# A minibinder for an archaeal bis(5'-nucleosyl)-tetraphosphatase

The target is bis(5'-nucleosyl)-tetraphosphatase [asymmetrical] from a Thermoplasmata archaeon.

Target sequence: MKPGTLPFRADAPIVPELSAGAVVVYEPSGEFLLIHLADEDRWCLPKGHVDPGESLAQAARREIVEETGIDSVDLREEIGEIAYRFYRPREGSNVLKTAIYFLAYTPTRSVRLEPIFDRHAWLAPEEALSTVTYETDRTVVARARDRVRSPRSPGRPSGPARP

Starting binder: MTKEELEEALELAQDILSFKQLPGGGEGREDIIELLEIAYSIPNYQKFFPPKESYTIPEIKAIIERLKKELEELDKQ

Folding the sequences together gives this model.
Amino acid sequence: MKPGTLPFRADAPIVPELSAGAVVVYEPSGEFLLIHLADEDRWCLPKGHVDPGESLAQAARREIVEETGIDSVDLREEIGEIAYRFYRPREGSNVLKTAIYFLAYTPTRSVRLEPIFDRHAWLAPEEALSTVTYETDRTVVARARDRVRSPRSPGRPSGPARP
Amino acid sequence: MTKEELEEALELAQDILSFKQLPGGGEGREDIIELLEIAYSIPNYQKFFPPKESYTIPEIKAIIERLKKELEELDKQ
């Protein structure tokens, strides 16, 4: 049974919303950070709205600090994008939500969570993949796992421009 | 409660649940707070939404089931 939804309304305007987040990796072990939303009983990635005037990278760094207290991150490449639509009844508009995720490395395991999160976990990539709640987030975690298994260096091209 | 009031309370509860289930976790937090403030401001709704700081997903699902049950009982009359 599917309880209430926020179905897209074809007759309503579309308002874009942009978020940025990260798969945060503990450099010494390669473990991924997941954070738990108590209200929703869900394991997720740090993520939040991009503020006016921020780049995606600035927003991702800010959200990592705000949500997890980790202020020492080496933000690397974008590794994934999640997009979805929902209707926001009180504004009378559809939202087209886009969340861009970075790979980020940190030398610390010290976490201080924003109060809406009740716990965190540092997990090996395969454990993180099976633990994260949303299927869309699972795709992002899988891409991060693949990148840390076979890291791309700037000086090691995998595909020449022409065969 | 009237059928209309029950239907409106059910829609409110279903919207709250839908925001809690958005991908990425915590996405609709401000929307949920606003919806709960509406529910708390309507005296007839407080029997389903007793004031509290937040509701878990199981709690909202239970409210939805109670509201559906009340609507079913009205339809039998």

Every structure and effect described here is a computed prediction, and binding has not been measured.

## Helix 1 and the target's N-terminal loop

The first step, Q14->N in the binder's helix 1, scores above the starting design. Glutamine only grazes the target's P3 and G4, whereas the shorter asparagine settles against P3, perhaps fitting better beside this loop. Binder E34 and I57 lose contacts elsewhere, but N14 is kept in what becomes the current lead.

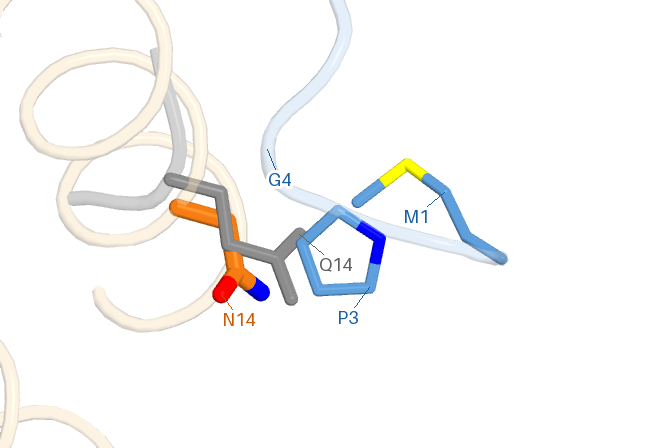
Q14->N beside target P3 and G4, with the old side chain in gray, the new one in orange and target residues in blue. In every panel, a dashed line is a polar contact in that particular model; the description keeps to bonds found in a majority of the models.

S18->G + Q21->N is predicted to boost binding, and both changes are carried forward. Glycine gives up serine's hydrogen bonds to the backbone of target G4 and T5. In exchange, N21 bonds to the G4 backbone, which glutamine only brushed, and binder L17 comes to rest on G4. Smaller residues may let the helix nestle closer, though neither change can be credited alone.

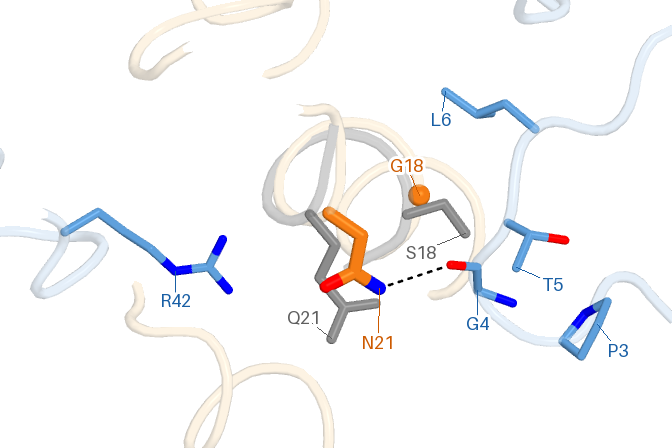
S18->G + Q21->N with target P3, G4, T5, L6 and R42.

K20->I scores far below the current lead and is dropped. The model cannot place this variant reliably. Lysine makes only glancing contact with target D39, E40 and R42 here, but its charge may still complement the two acids in a way isoleucine cannot.

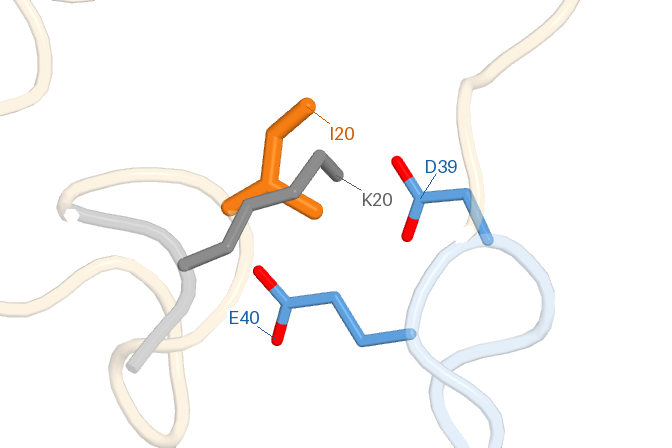
K20->I laid onto the earlier pose, near target D39 and E40.

## The loop into helix 2 and its neighbors

E27->D, at the start of helix 2, scores above the current lead and is retained. Both acids form salt bridges with target K47 and K97, but glutamate also lies close to the like-charged target E17. The shorter aspartate avoids that approach, which probably relieves repulsion. It also hydrogen-bonds to target Y84, while the backbone of binder P23 lets go of that residue.

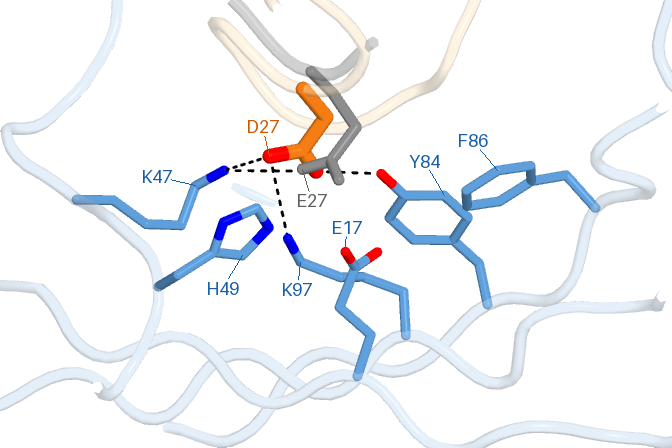
E27->D among target E17, K47, Y84 and K97.

With G28->Y, binding is predicted to get a boost, and the variant becomes the current lead. Glycine has no consistent partner, whereas tyrosine lays its ring against target F86 and hydrogen-bonds to target Y84 and K97. An aromatic ring with a polar tip seems well matched to this mixed surface. Binder D27 gives up its bond to Y84, and the backbones of binder G24 and G25 now bond to target K47 and Y134, respectively.

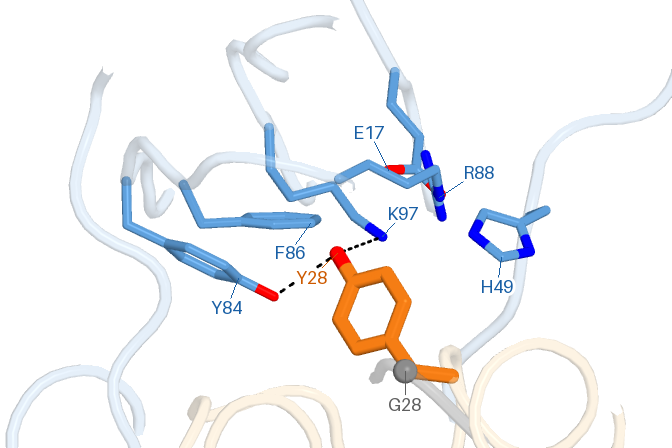
G28->Y with target Y84, F86 and K97.

P23->E + D27->W falls far below the current lead, leaving no dependable model of the complex. In the lead, P23 rests on target Y84 and Y134, while D27 bridges target K47 and K97, hydrogen-bonds to target S19 and touches target H49. Losing the rigid proline or putting a bulky, uncharged ring among the lysines could each be responsible.

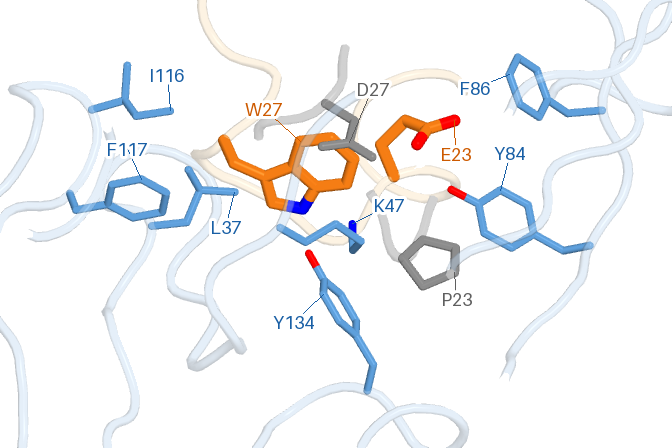
P23->E + D27->W laid onto the earlier pose, with target K47, Y84 and Y134.

L22->M + I38->M is predicted to diminish binding sharply. Both methionines preserve the old contacts, position 22 in the loop with target Y84 and F86 and position 38 in helix 2 with target R90. The backbone bond to target Y134 passes from binder G25 to M22. These small differences do not explain so large a drop.

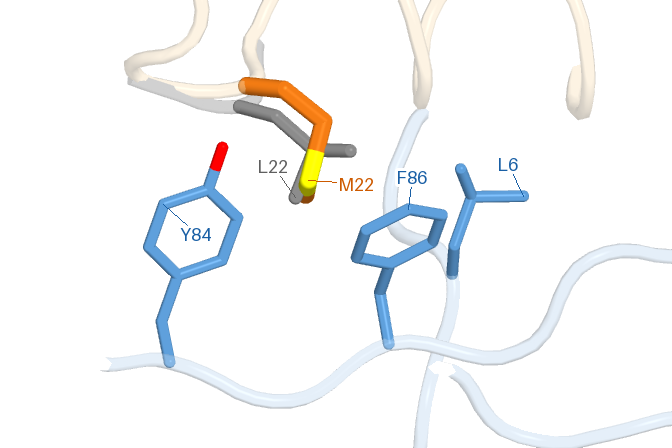
The L22->M change beside target L6, Y84 and F86.

K20->I, applied to the present version of the binder, again scores far below the current lead, and its placement is uncertain. By now K20 lies against target E40 and forms a salt bridge with it. Isoleucine cannot supply that pairing, which supports the inference that positive charge suits this acidic patch.

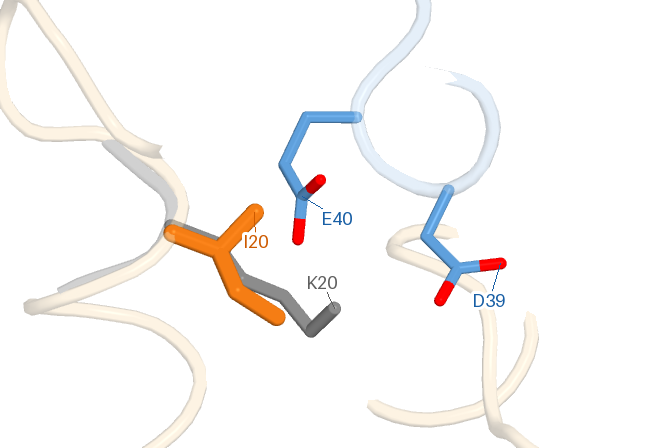
K20->I laid onto the earlier pose, facing target D39 and E40.

D27->V + R29->N scores far below the current lead as well, with no trustworthy binding mode. Valine cannot reproduce the salt bridges to target K47 and K97, and asparagine lacks the long arm that R29 rests on target I116. Either loss could matter.

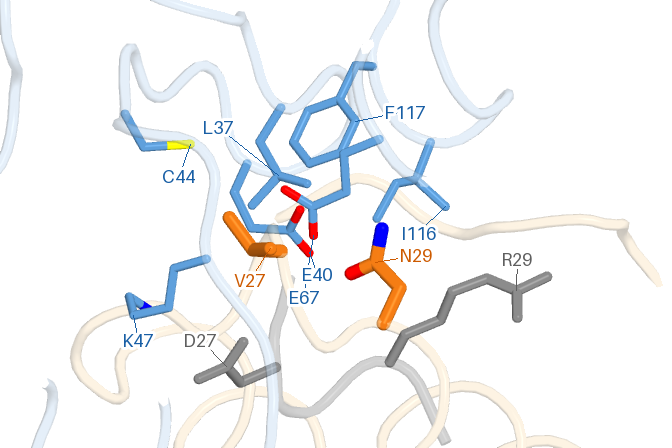
D27->V + R29->N laid onto the earlier pose, with target K47, I116 and F117.

For F19->Y + D27->R, the prediction is greatly diminished binding. Tyrosine keeps phenylalanine's contacts with target L6, F86 and P89. Arginine finds different partners in the target: a salt bridge to E67, hydrogen bonds to the L45 and K47 backbone, and contact with F117. However, the salt bridges to both lysines vanish, as do the links from binder Y28 to K97 and R29 to I116. Charge reversal is the likelier culprit, although it is not tested alone.

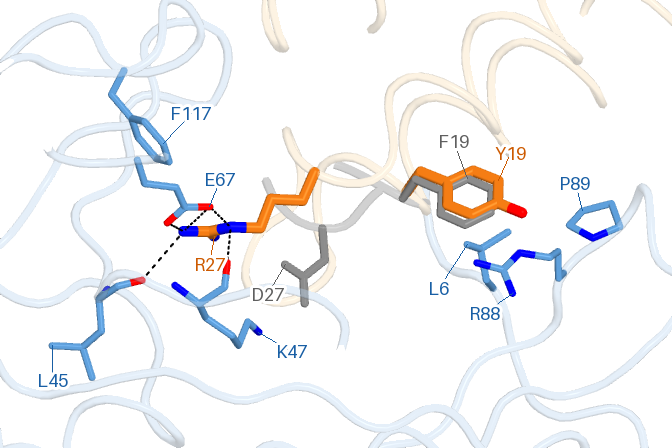
F19->Y + D27->R with target L6, K47, E67, P89 and F117.

## Around the target's R88, P89 and R90

D15->N + T56->D lands far below the current lead. In helix 1, asparagine still meets target L6 but loses aspartate's contact with P89. In the loop before helix 3, threonine leans on target D39, whereas the new aspartate hardly reaches it, possibly because like charges repel. Binder D27 also loses its bond to target S19, so the cause may be spread across the interface.

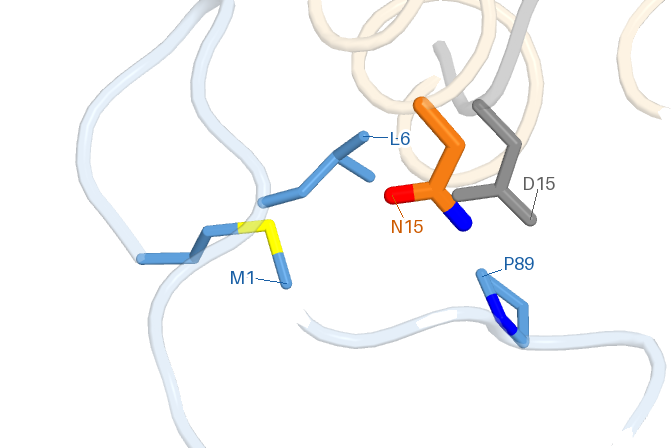
The D15->N change near target M1, L6 and P89.

P23->Q + D31->E is predicted to diminish binding greatly, and the binder shifts on the target. Glutamine trades proline's stacking against target Y84 and Y134 for a hydrogen bond to Y134. Glutamate keeps the salt bridge to target R88 and adds one to K97, but approaches the acidic E17. Binder F19 and N21 lose their holds on target P89 and G4. The new polar contacts apparently fail to make up for the disturbed fit.

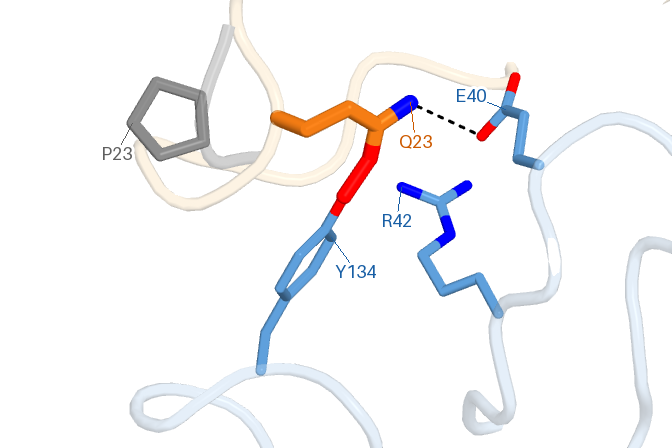
The P23->Q change with the old binder laid onto the new pose, near target E40, R42 and Y134.

D31->Q + Y55->N scores far below the current lead. Neutral glutamine reduces the salt bridge with target R88 to a faint touch, while position 55 only skims target D39 before and after. Binder D15 and F19 also lose target P89. The missing charge is a plausible cause, though Y55 could matter within the binder's own fold.

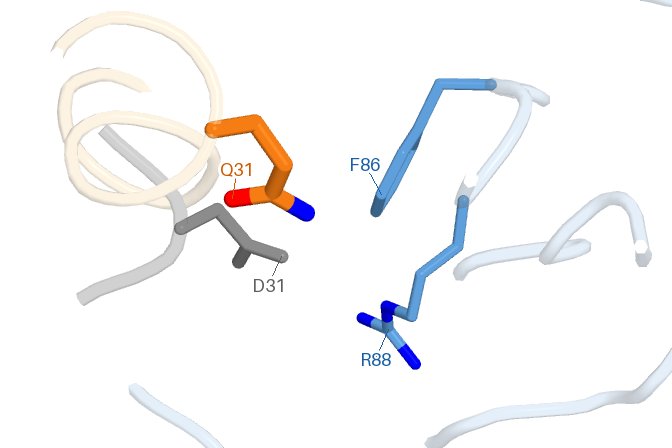
The D31->Q change beside target F86 and R88.

A steep drop below the current lead follows F19->E + Y28->M, for which no reliable complex emerges. Glutamate brings a charge to the nonpolar patch of target L6, F86 and P89, and methionine cannot make tyrosine's hydrogen bonds to target Y84 and K97. Two rings that touch F86 disappear together, so their contributions cannot be separated.

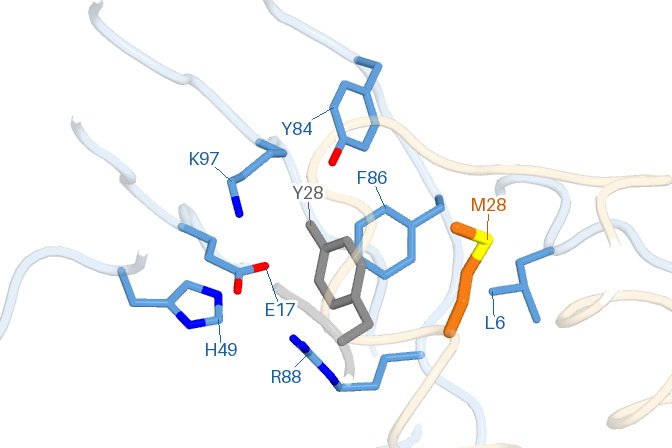
The Y28->M change laid onto the earlier pose, with target Y84, F86 and K97.

L35->Y, in helix 2, is predicted to diminish binding severely, and the binder's position becomes unclear. Leucine lies against target R90, whose side chain has a nonpolar stem. The larger, stiffer tyrosine may not fit there, or may upset the binder's own helix packing.

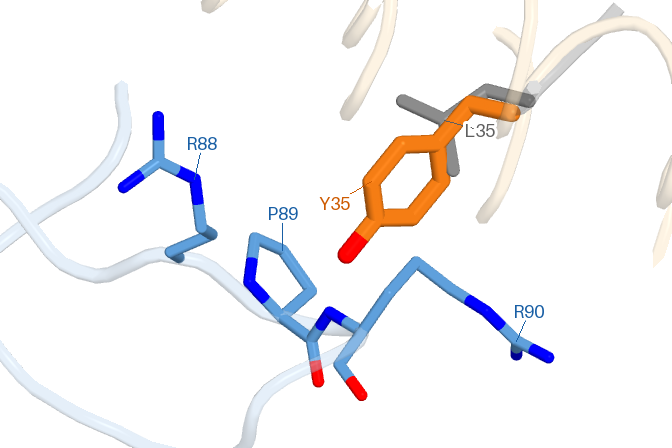
L35->Y laid onto the earlier pose, beside target R88, P89 and R90.

## Along the face of helix 1

N14->L scores below the current lead. Asparagine by now only brushes target P3, G4 and T5, while leucine sits against P3. The backbone of binder G18 gains a hydrogen bond to target G4, but binder G25 loses its bond to target Y134. The contacts offer no clear explanation, and closer contact with P3 is evidently not enough.

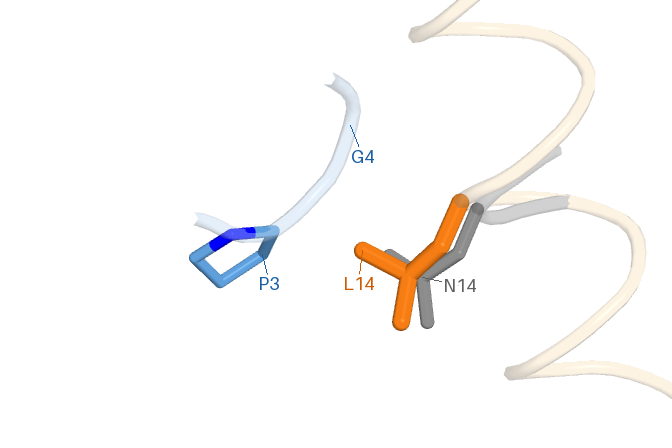
N14->L next to target P3 and G4.

With N14->H + Y28->M, the design scores far below the current lead and cannot be docked with confidence. Histidine brings a ring to a site of light contact with the target's N-terminal loop, and methionine again removes the hydrogen bonds to target Y84 and K97. Both variants carrying M28 fare badly, which suggests that tyrosine matters, although each has a second change.

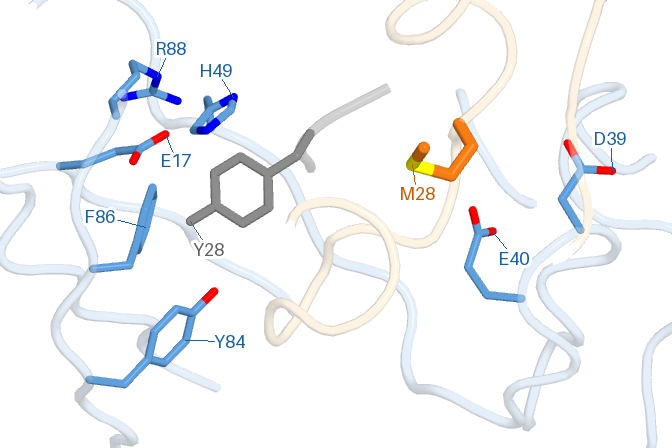
The Y28->M change laid onto the earlier pose, with target E17, Y84 and F86.

F19->P is predicted to diminish binding drastically, and the model finds no convincing placement. Proline removes the ring that spans target L6, F86 and P89. It also lacks a backbone NH and may distort helix 1, so the drop could reflect both shape and lost contact.

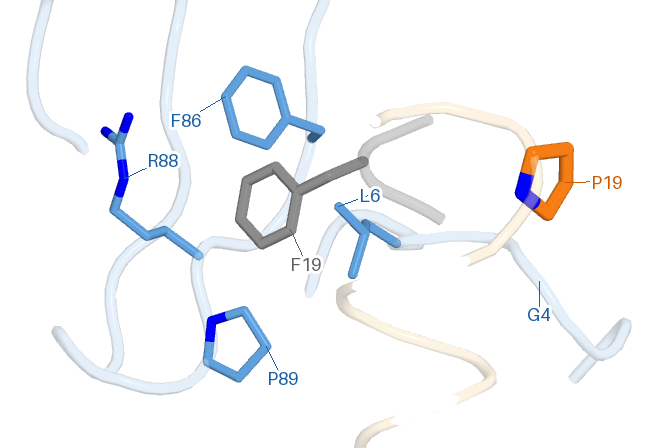
F19->P laid onto the earlier pose, near target L6, F86 and P89.

## What the target asks of a binder

The best design carries Q14->N + S18->G + Q21->N + E27->D + G28->Y. It scores far above the starting design, and its interface is predicted with confidence.

Final binder: MTKEELEEALELANDILGFKNLPGGGDYREDIIELLEIAYSIPNYQKFFPPKESYTIPEIKAIIERLKKELEELDKQ

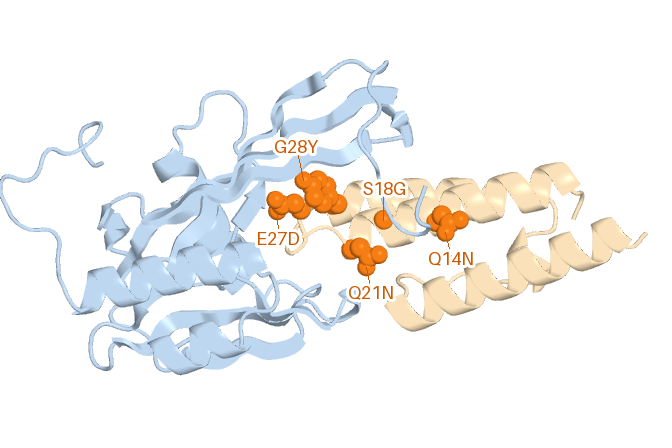
The final complex, with the target in pale blue, the binder in pale orange and side chains that differ from the start as orange spheres.

The predictions favor a short acid at binder position 27, reaching target K47 and K97 while staying clear of E17, and a tyrosine at 28 that joins target Y84, F86 and K97. They also favor lysine at 20 opposite target E40, and leucine over tyrosine at 35 against target R90. Beside the target's N-terminal loop, the compact binder residues N14, G18 and N21 are preferred, the latter two tested only together.

The evidence is less direct for binder F19, L22 and P23, which cover the nonpolar surface of target L6, Y84, F86, P89 and Y134, and for binder D31, which pairs with target R88. The predictions favor keeping them all, but only F19 is changed alone, and then to proline.

The modelled results argue against acids near target E17 or D39, loss of charge at binder positions 20, 27 or 31, and proline within helix 1. New contacts are a poor guide by themselves, since several variants gain them and still score far lower.